Biochemist: What is the target, and where would a binder sit?

Structural biologist: It is the RsbT co-antagonist protein RsbRD N-terminal domain-containing protein from Chlorobium, possibly just one domain of it. The site is mostly helical, with some loop, and mixes hydrophobic and charged side chains. Every structure and outcome here is a model's prediction, not a laboratory measurement.

Biochemist: The target sequence is: MKSNWQQILGERKSAILEQWLQSALALFPEKMASGTPTGEALLEGMSMVLDNFDGNGESCGEGINSIARIFAVQPLRPSVALSLFPLLGELIMEKAPASADTRALKARIDAITFEAFDRFLENREKIYQLKVEETRSQLHMLLRSTVS

The starting design, an 88-residue minibinder, is: MERTRRQIVRRLRLAGEEELAERVASASDDEFYGLLSGVVSEAFGLGPPFPEERPDKVELVKENYDMYALIALLFLDSVIEARRRRRR

Co-folded model of the target and the binder:
């Protein structure tokens, strides 16, 4: 492991997590509190990302998907939802020592952001398919009532 | 599914929707799947109405349960609020 970002994050996790969570909650069209099921799910996913920041990606990927899934169901532009990950990079950099490997941090944040895009798209496509099926069922019910 | 049912019941009770909460708590499994479809349909802006049953959606909900449960839990408060606006 050539980066010690995991160690830096271990020391600063609570502060970064709180700032990141509050920024994510602010993206919701209506006020979203941290104590709601949504806020708790975000917190859990964000904690997985931070706890596995430098890892092999499996556990971090699970956290990324948890976050992406939550925002894929919201009526948000993809660019707004995905901005959370460059923002994480900024929050980490604010806590970083002057000697920190900022190029490695940027590379890691870019990789996380691209994975988040893939998960967001996958979830948004599934949600769209469900919306189409719900619409089709409503039309089918209307047609039945006009035939009877 | 019992975990999601309990979470929905709790949110409904906290919102003062005791009759709806009892209806969800006492629903059969198939009725619960239909109720989940209703919440999701309302969240999609397709109205109407949660809490109308959706027996024709039971199999779709079963096949996609994790996503239906997620959407229902995330949008429940918004769906309750939208329903109250329509009743005013």

Each mutant is compared with the best design so far, the reference. What do F44L, L46K, R54K and F75D do together in the binder?

Structural biologist: They are predicted to destabilize the complex. Position 44 is in helix 3, 46 in the following loop, and 54 and 75 in helix 4. Neither the start nor this mutant docks reliably, so contacts can't explain the result. Replacing two hydrophobic residues with charges may hurt, but no swap is isolated.

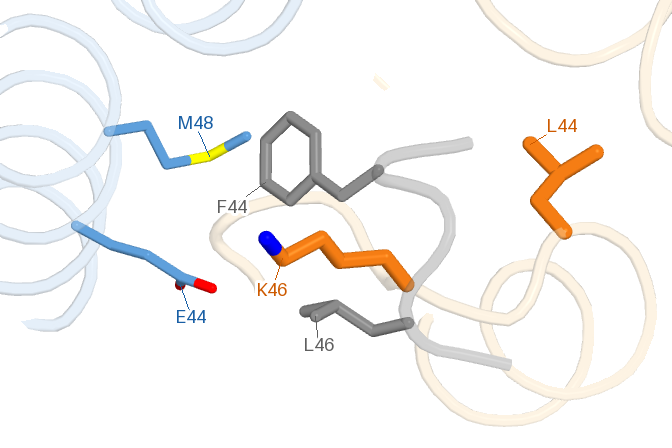
F44L and L46K near target Glu44 and Met48, with the old binder laid onto the new pose, old side chains in gray, new ones in orange and target residues in blue. Only one of the repeated predictions is pictured each time, with dashes for its possible hydrogen bonds; some don't hold up in repeat predictions, and the text doesn't count them.

Biochemist: What about R54F alone?

Structural biologist: Affinity is expected to stay about the same. An aromatic ring replaces a positive charge in helix 4, and the binder's placement remains uncertain.

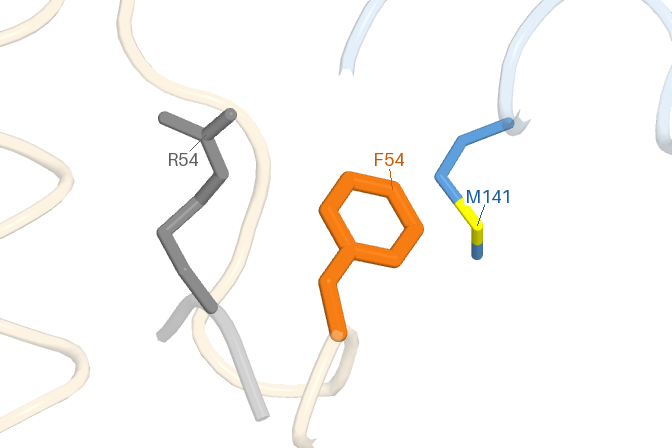
R54F near target Met141, with the old binder laid onto the new pose.

Biochemist: And S41F with F44Y?

Structural biologist: That pair is expected to reduce affinity. Helix 3 gains a bulky ring at 41 and a hydroxyl at 44, but without a dependable pose I can't blame either one.

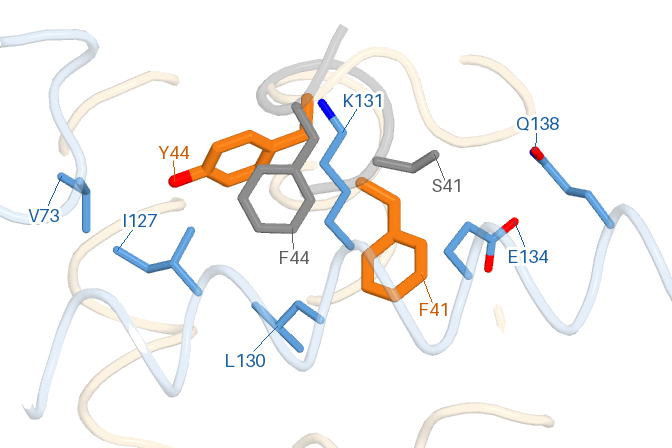
S41F and F44Y with target Val73, Ile127, Leu130, Lys131, Glu134 and Gln138.

Biochemist: How does L70E fare?

Structural biologist: It is predicted to leave the complex about as stable as before. Putting an acid in place of this helix 4 leucine doesn't settle the binder on the target.

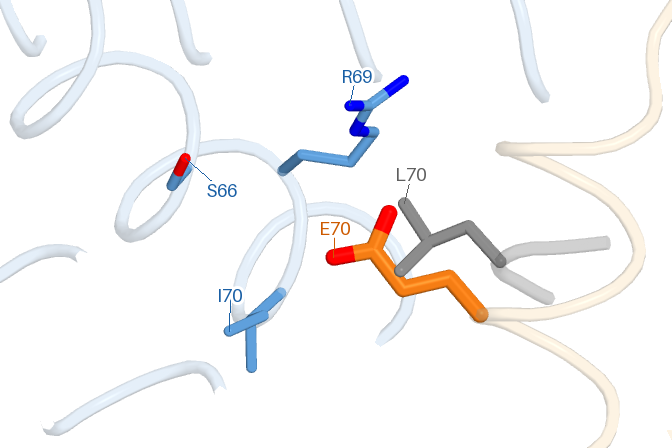
L70E with target Ser66, Arg69 and Ile70.

Biochemist: And the amide, L70Q?

Structural biologist: Glutamine is predicted to destabilize the complex. The docking is still unresolved, so no contact tells us why it does worse than the similarly shaped glutamate.

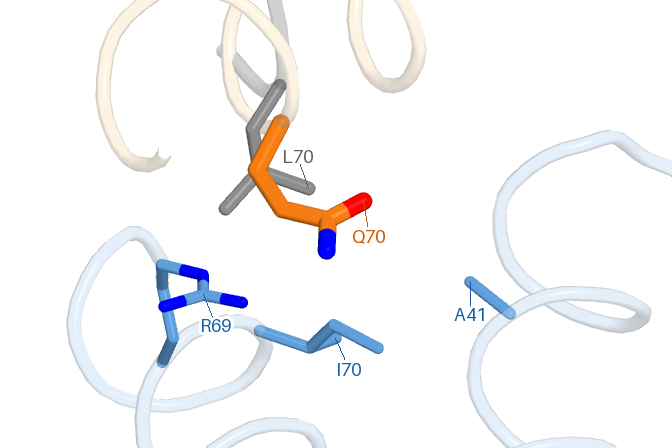
L70Q with target Ala41, Arg69 and Ile70.

Biochemist: What happens with F44V plus D56W?

Structural biologist: Together they are expected to reduce affinity. One shrinks a hydrophobic side chain in helix 3, and the other trades an acid for a large ring in helix 4. No clear binding mode emerges to explain it, and the start remains the reference.

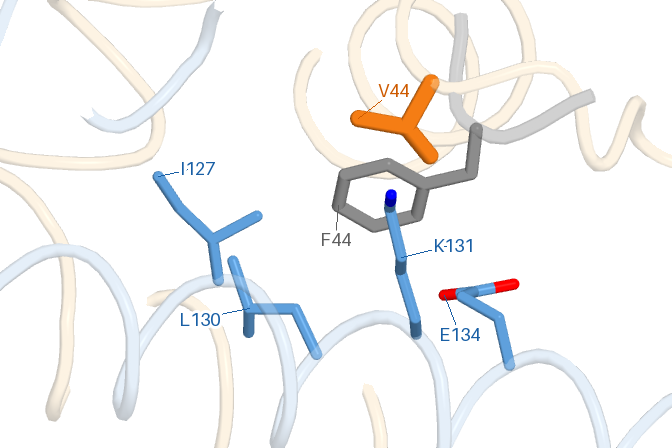
F44V with target Ile127, Leu130, Lys131 and Glu134.

Biochemist: What does L70F do?

Structural biologist: It is predicted to stabilize the complex, and it becomes the reference. The binder now takes up a defined position, with its Phe70 against target Arg69 and Ile70. A flat ring can lie along both an arginine's long side chain and a hydrophobic neighbor, which plausibly helps to seat helix 4.

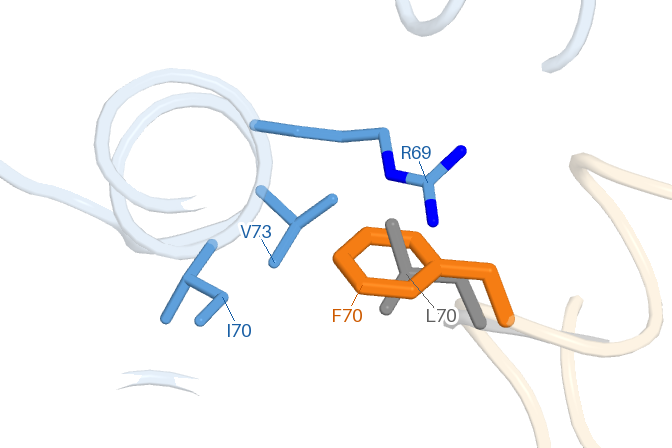
L70F with target Arg69, Ile70 and Val73.

Biochemist: A turn along that helix, what about L74N?

Structural biologist: The swap is expected to reduce affinity. Binder Leu74 rests on target Thr38 in the reference, and with asparagine the pose becomes uncertain. A small polar amide probably can't replace that nonpolar contact.

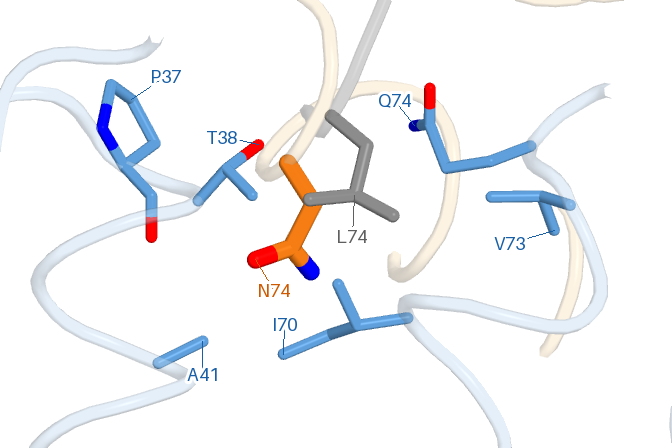
L74N with target Pro37, Thr38, Ala41, Ile70, Val73 and Gln74.

Biochemist: And S41D, back in helix 3?

Structural biologist: It is predicted to destabilize the complex severely. Binder Ser41 only grazes target Glu134 and Gln138, yet aspartate costs the design its defined pose. The likely cause is repulsion from Glu134. Even a lightly engaged position can be sensitive to charge.

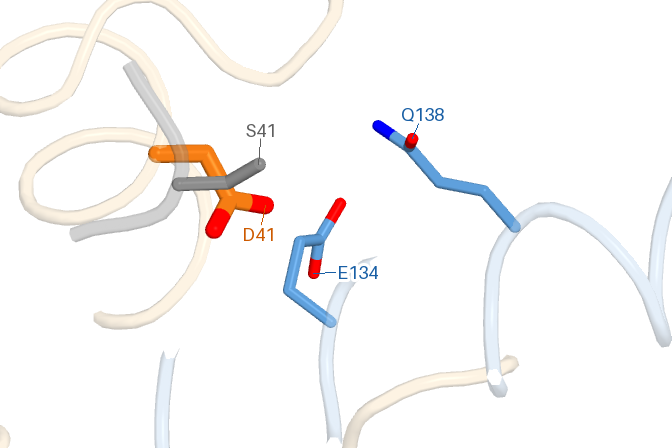
S41D with target Glu134 and Gln138.

Biochemist: What comes of F44G?

Structural biologist: Affinity is expected to drop sharply. Binder Phe44 covers target Ile127, Leu130 and Lys131, and the glycine mutant no longer docks convincingly. Removing the side chain presumably leaves that largely nonpolar patch bare, and glycine may also loosen helix 3.

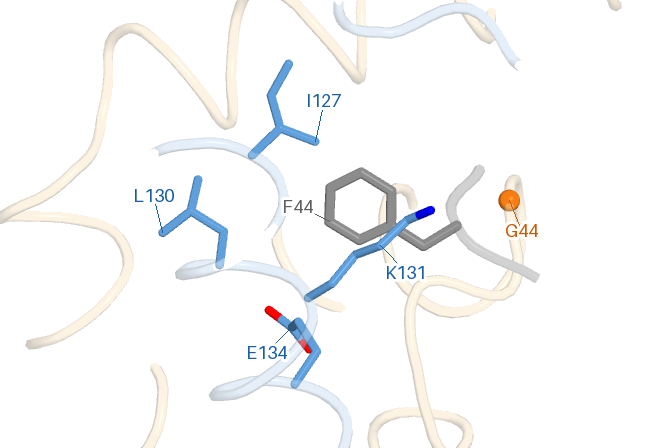
F44G with target Ile127, Leu130, Lys131 and Glu134, the mutant laid onto the earlier design's pose.

Biochemist: How about L74F?

Structural biologist: That is predicted to destabilize the complex. The leucine's contact with target Thr38 gives way to an unsettled pose. Since both asparagine and phenylalanine fall short, I infer that this spot needs the right shape as well as hydrophobicity.

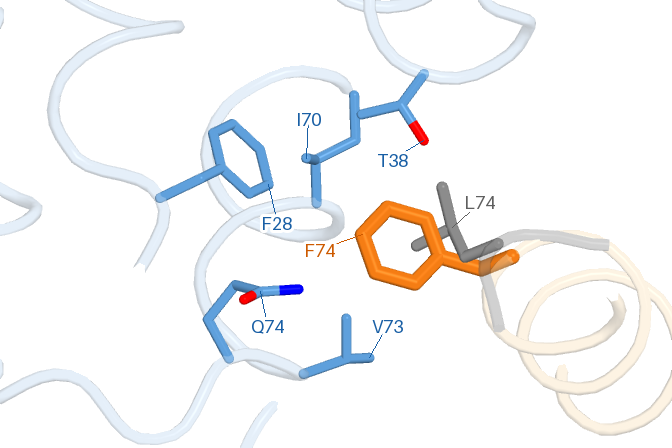
L74F with target Phe28, Thr38, Ile70, Val73 and Gln74.

Biochemist: And F44V together with L46F?

Structural biologist: The pair is expected to reduce affinity greatly. In the reference, binder Phe44 lies over target Ile127, Leu130 and Lys131, while binder Leu46 leans on target Glu134. The mutant has no reliable placement. Valine may be too short for that patch, or the new ring may crowd the loop, and I can't separate the two.

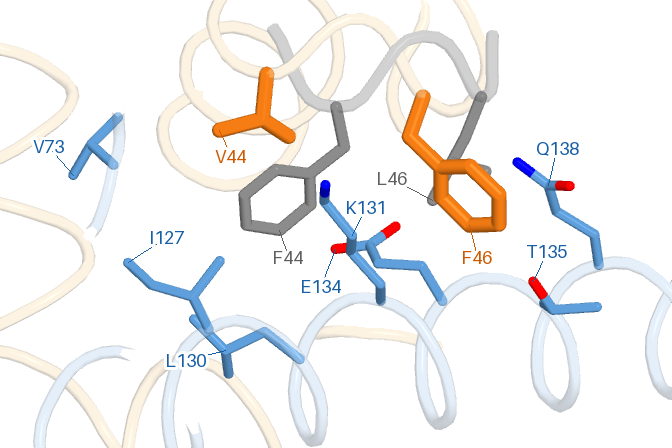
F44V and L46F with target Val73, Ile127, Leu130, Lys131, Glu134, Thr135 and Gln138.

Biochemist: What about F44W, K57R, L60H and L73A at once?

Structural biologist: The set is predicted to stabilize the complex, so all four go into the reference. Binder Trp44 keeps the contacts with target Leu130 and Lys131 and exchanges Ile127 for Glu134. In helix 4, Arg57 stays against target Glu134 and Ser137, giving up the lysine's hydrogen bond to the Glu133 backbone but forming a salt bridge with Glu134. Binder His60 meets target Glu133 as the leucine did, and Ala73 brushes target Pro37, where the leucine had no lasting partner.

Elsewhere, a hydrogen bond to Glu134 passes from binder Ser37 to Ser41, and binder Phe70 reaches target Val73. The broader ring and the salt bridge both make chemical sense, but neither can be credited alone.

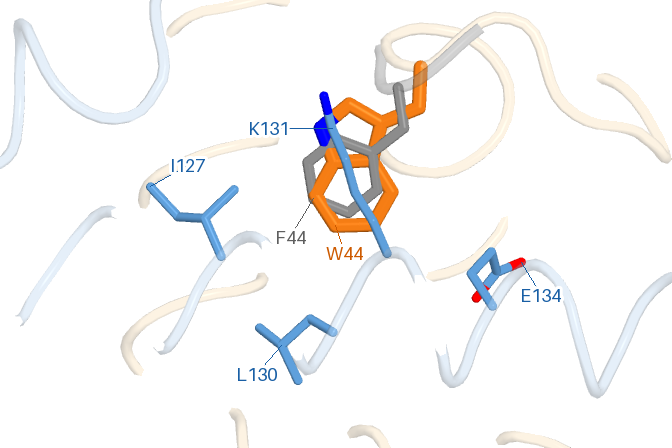
F44W with target Ile127, Leu130, Lys131 and Glu134.

Biochemist: What does E81M do, further along helix 4?

Structural biologist: It is expected to enhance affinity greatly, and it is carried forward. The glutamate has no persistent partner, whereas binder Met81 settles on Met32 and Ala33 in a target loop. A flexible nonpolar side chain suits those residues and probably anchors this end of the helix.

Binder Asp77 also gains contact with target Met32, and Ile71 with target Ile127, while Phe75 leaves target Val73. The hydrogen bond from binder Ser41 moves from target Glu134 to Gln138.

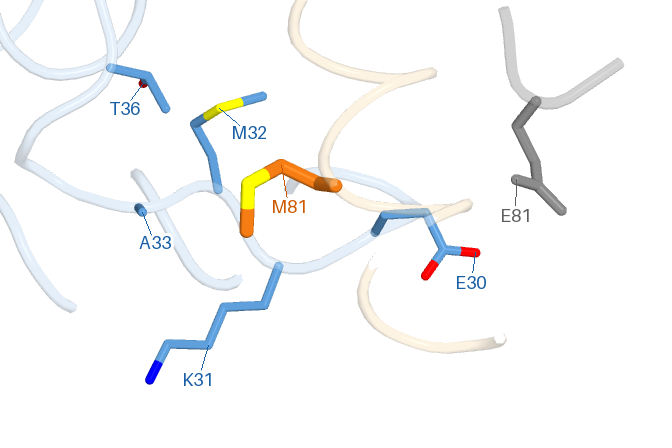
E81M with target Glu30, Lys31, Met32, Ala33 and Thr36, the old binder laid onto the new pose.

Biochemist: And R11Q, in helix 1?

Structural biologist: This swap is predicted to stabilize the complex and joins the reference. Binder Arg11 lies against target Pro37, while glutamine makes only glancing contact and binder Gln7 now meets the proline. Binder Asn64 loses a hydrogen bond to target Lys126. Those shifts don't clearly explain the gain, though a shorter, neutral residue may fit more easily beside the proline.

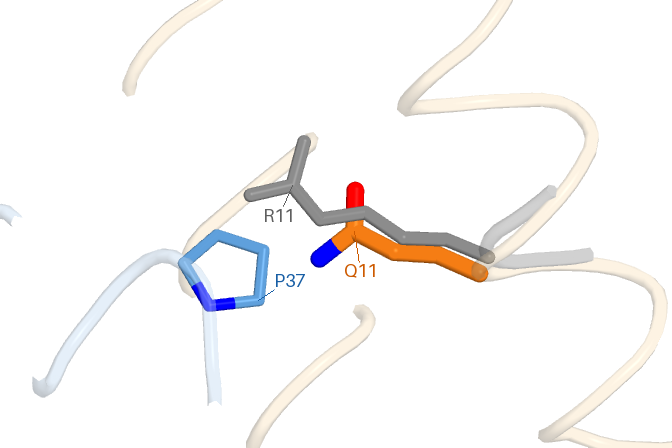
R11Q with target Pro37.

Biochemist: What is the effect of P48V?

Structural biologist: It is predicted to destabilize the complex badly. Binder Pro48 has no consistent contact with the target, yet the valine mutant loses its defined pose. The effect may be indirect: proline restricts the backbone and could shape the loop linking helices 3 and 4.

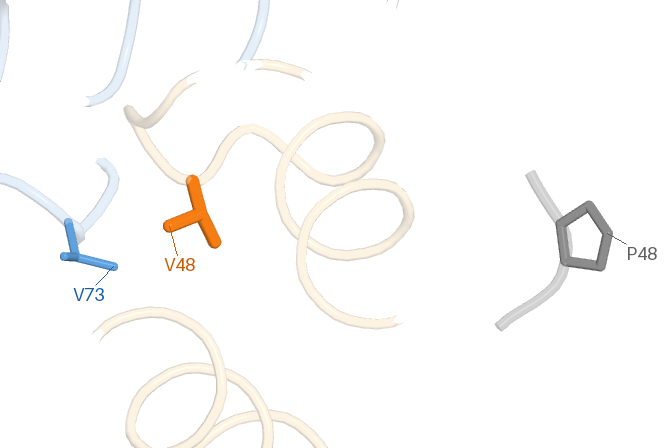
P48V with target Val73, the mutant laid onto the earlier design's pose.

Biochemist: How about S41R with F70L?

Structural biologist: The two are expected to enhance affinity, and this mutant becomes the reference. Binder Ser41 hydrogen-bonds to target Gln138, whereas Arg41 lies along Glu134, forms a salt bridge with it and hydrogen-bonds to Ser137. The restored binder Leu70 keeps target Arg69 but lets go of Ile70 and Val73.

Binder Phe50 now meets target Met141, and binder Asn64 and Tyr68 hydrogen-bond to target Lys126 and Glu134, respectively. Binder Arg54 loses its hydrogen bond to Ser137. Given the aspartate result, I suspect the positive charge at 41 helps, though it isn't isolated. The ring at 70 appears dispensable in this more developed interface.

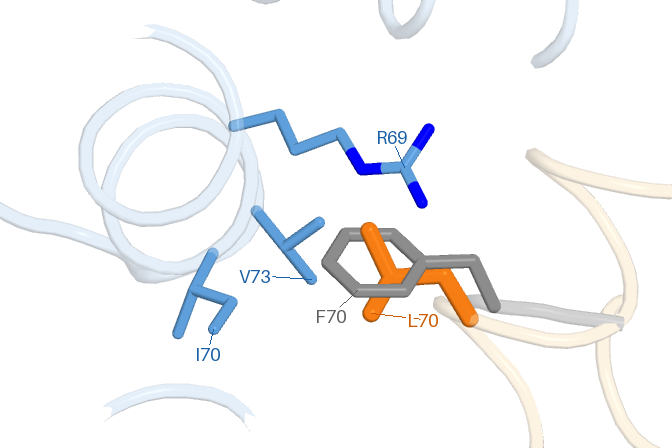
F70L with target Arg69, Ile70 and Val73.

Biochemist: And M67I with A73T, both in helix 4?

Structural biologist: Affinity is expected to be essentially unchanged, so the reference stays. Binder Ile67 keeps the methionine's contacts with target Ile127 and Leu130 and adds Arg69. Binder Thr73 skims target Pro37 as well as the Thr38 that alanine skims. Binder Leu70 regains target Ile70, but Asp77 slips off Pro37. These small changes may simply balance.

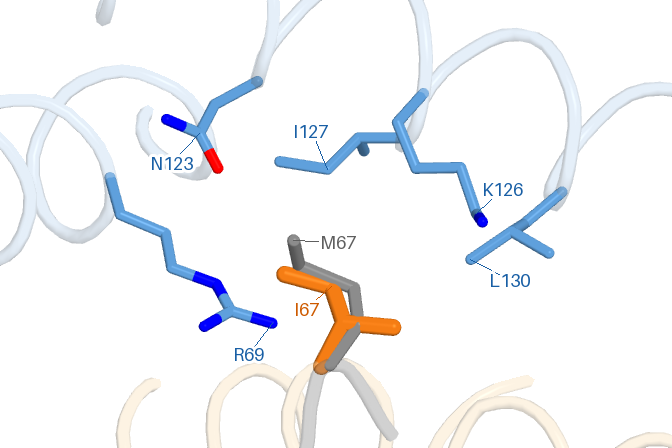
M67I with target Arg69, Asn123, Lys126, Ile127 and Leu130.

Biochemist: Which design is best overall?

Structural biologist: The mutant made with S41R and F70L. It differs from the start by R11Q, S41R, F44W, K57R, L60H, L73A and E81M, and is predicted to form a far more stable complex, with a confidently modelled interface.

Its sequence is: MERTRRQIVRQLRLAGEEELAERVASASDDEFYGLLSGVVREAWGLGPPFPEERPDRVEHVKENYDMYALIAALFLDSVIMARRRRRR

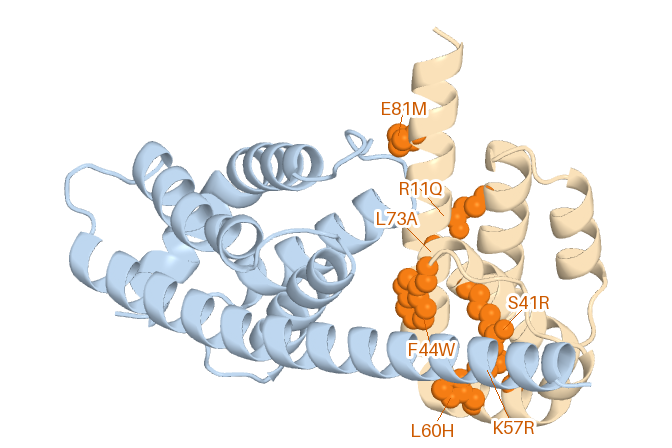
The whole final complex, with the target in pale blue, the binder in pale orange and side chains that differ from the start as orange spheres.

Biochemist: So what does this target want from a binder?

Structural biologist: The predictions favor nonpolar anchors with well-placed charges around them. They favor a large aromatic at binder 44 over target Leu130 and Lys131, with binder Met67 covering Ile127 and Leu130. Binder 74 is best as leucine, against target Thr38, Ile70 and Val73, and 81 as methionine, on Met32 and Ala33. Phenylalanine or leucine can serve at binder 70, beside target Arg69.

Among polar contacts, the best design places arginines at 41 and 57 around target Glu134. Binder Asp77 hydrogen-bonds to target Thr38 and Arg85 pairs with target Glu30, though neither is varied. Neutral glutamine is favored over arginine at binder 11, next to Pro37.

The predictions argue against an acid at binder 41, stripping the side chain from 44, asparagine or phenylalanine at 74, and valine in place of the loop's Pro48.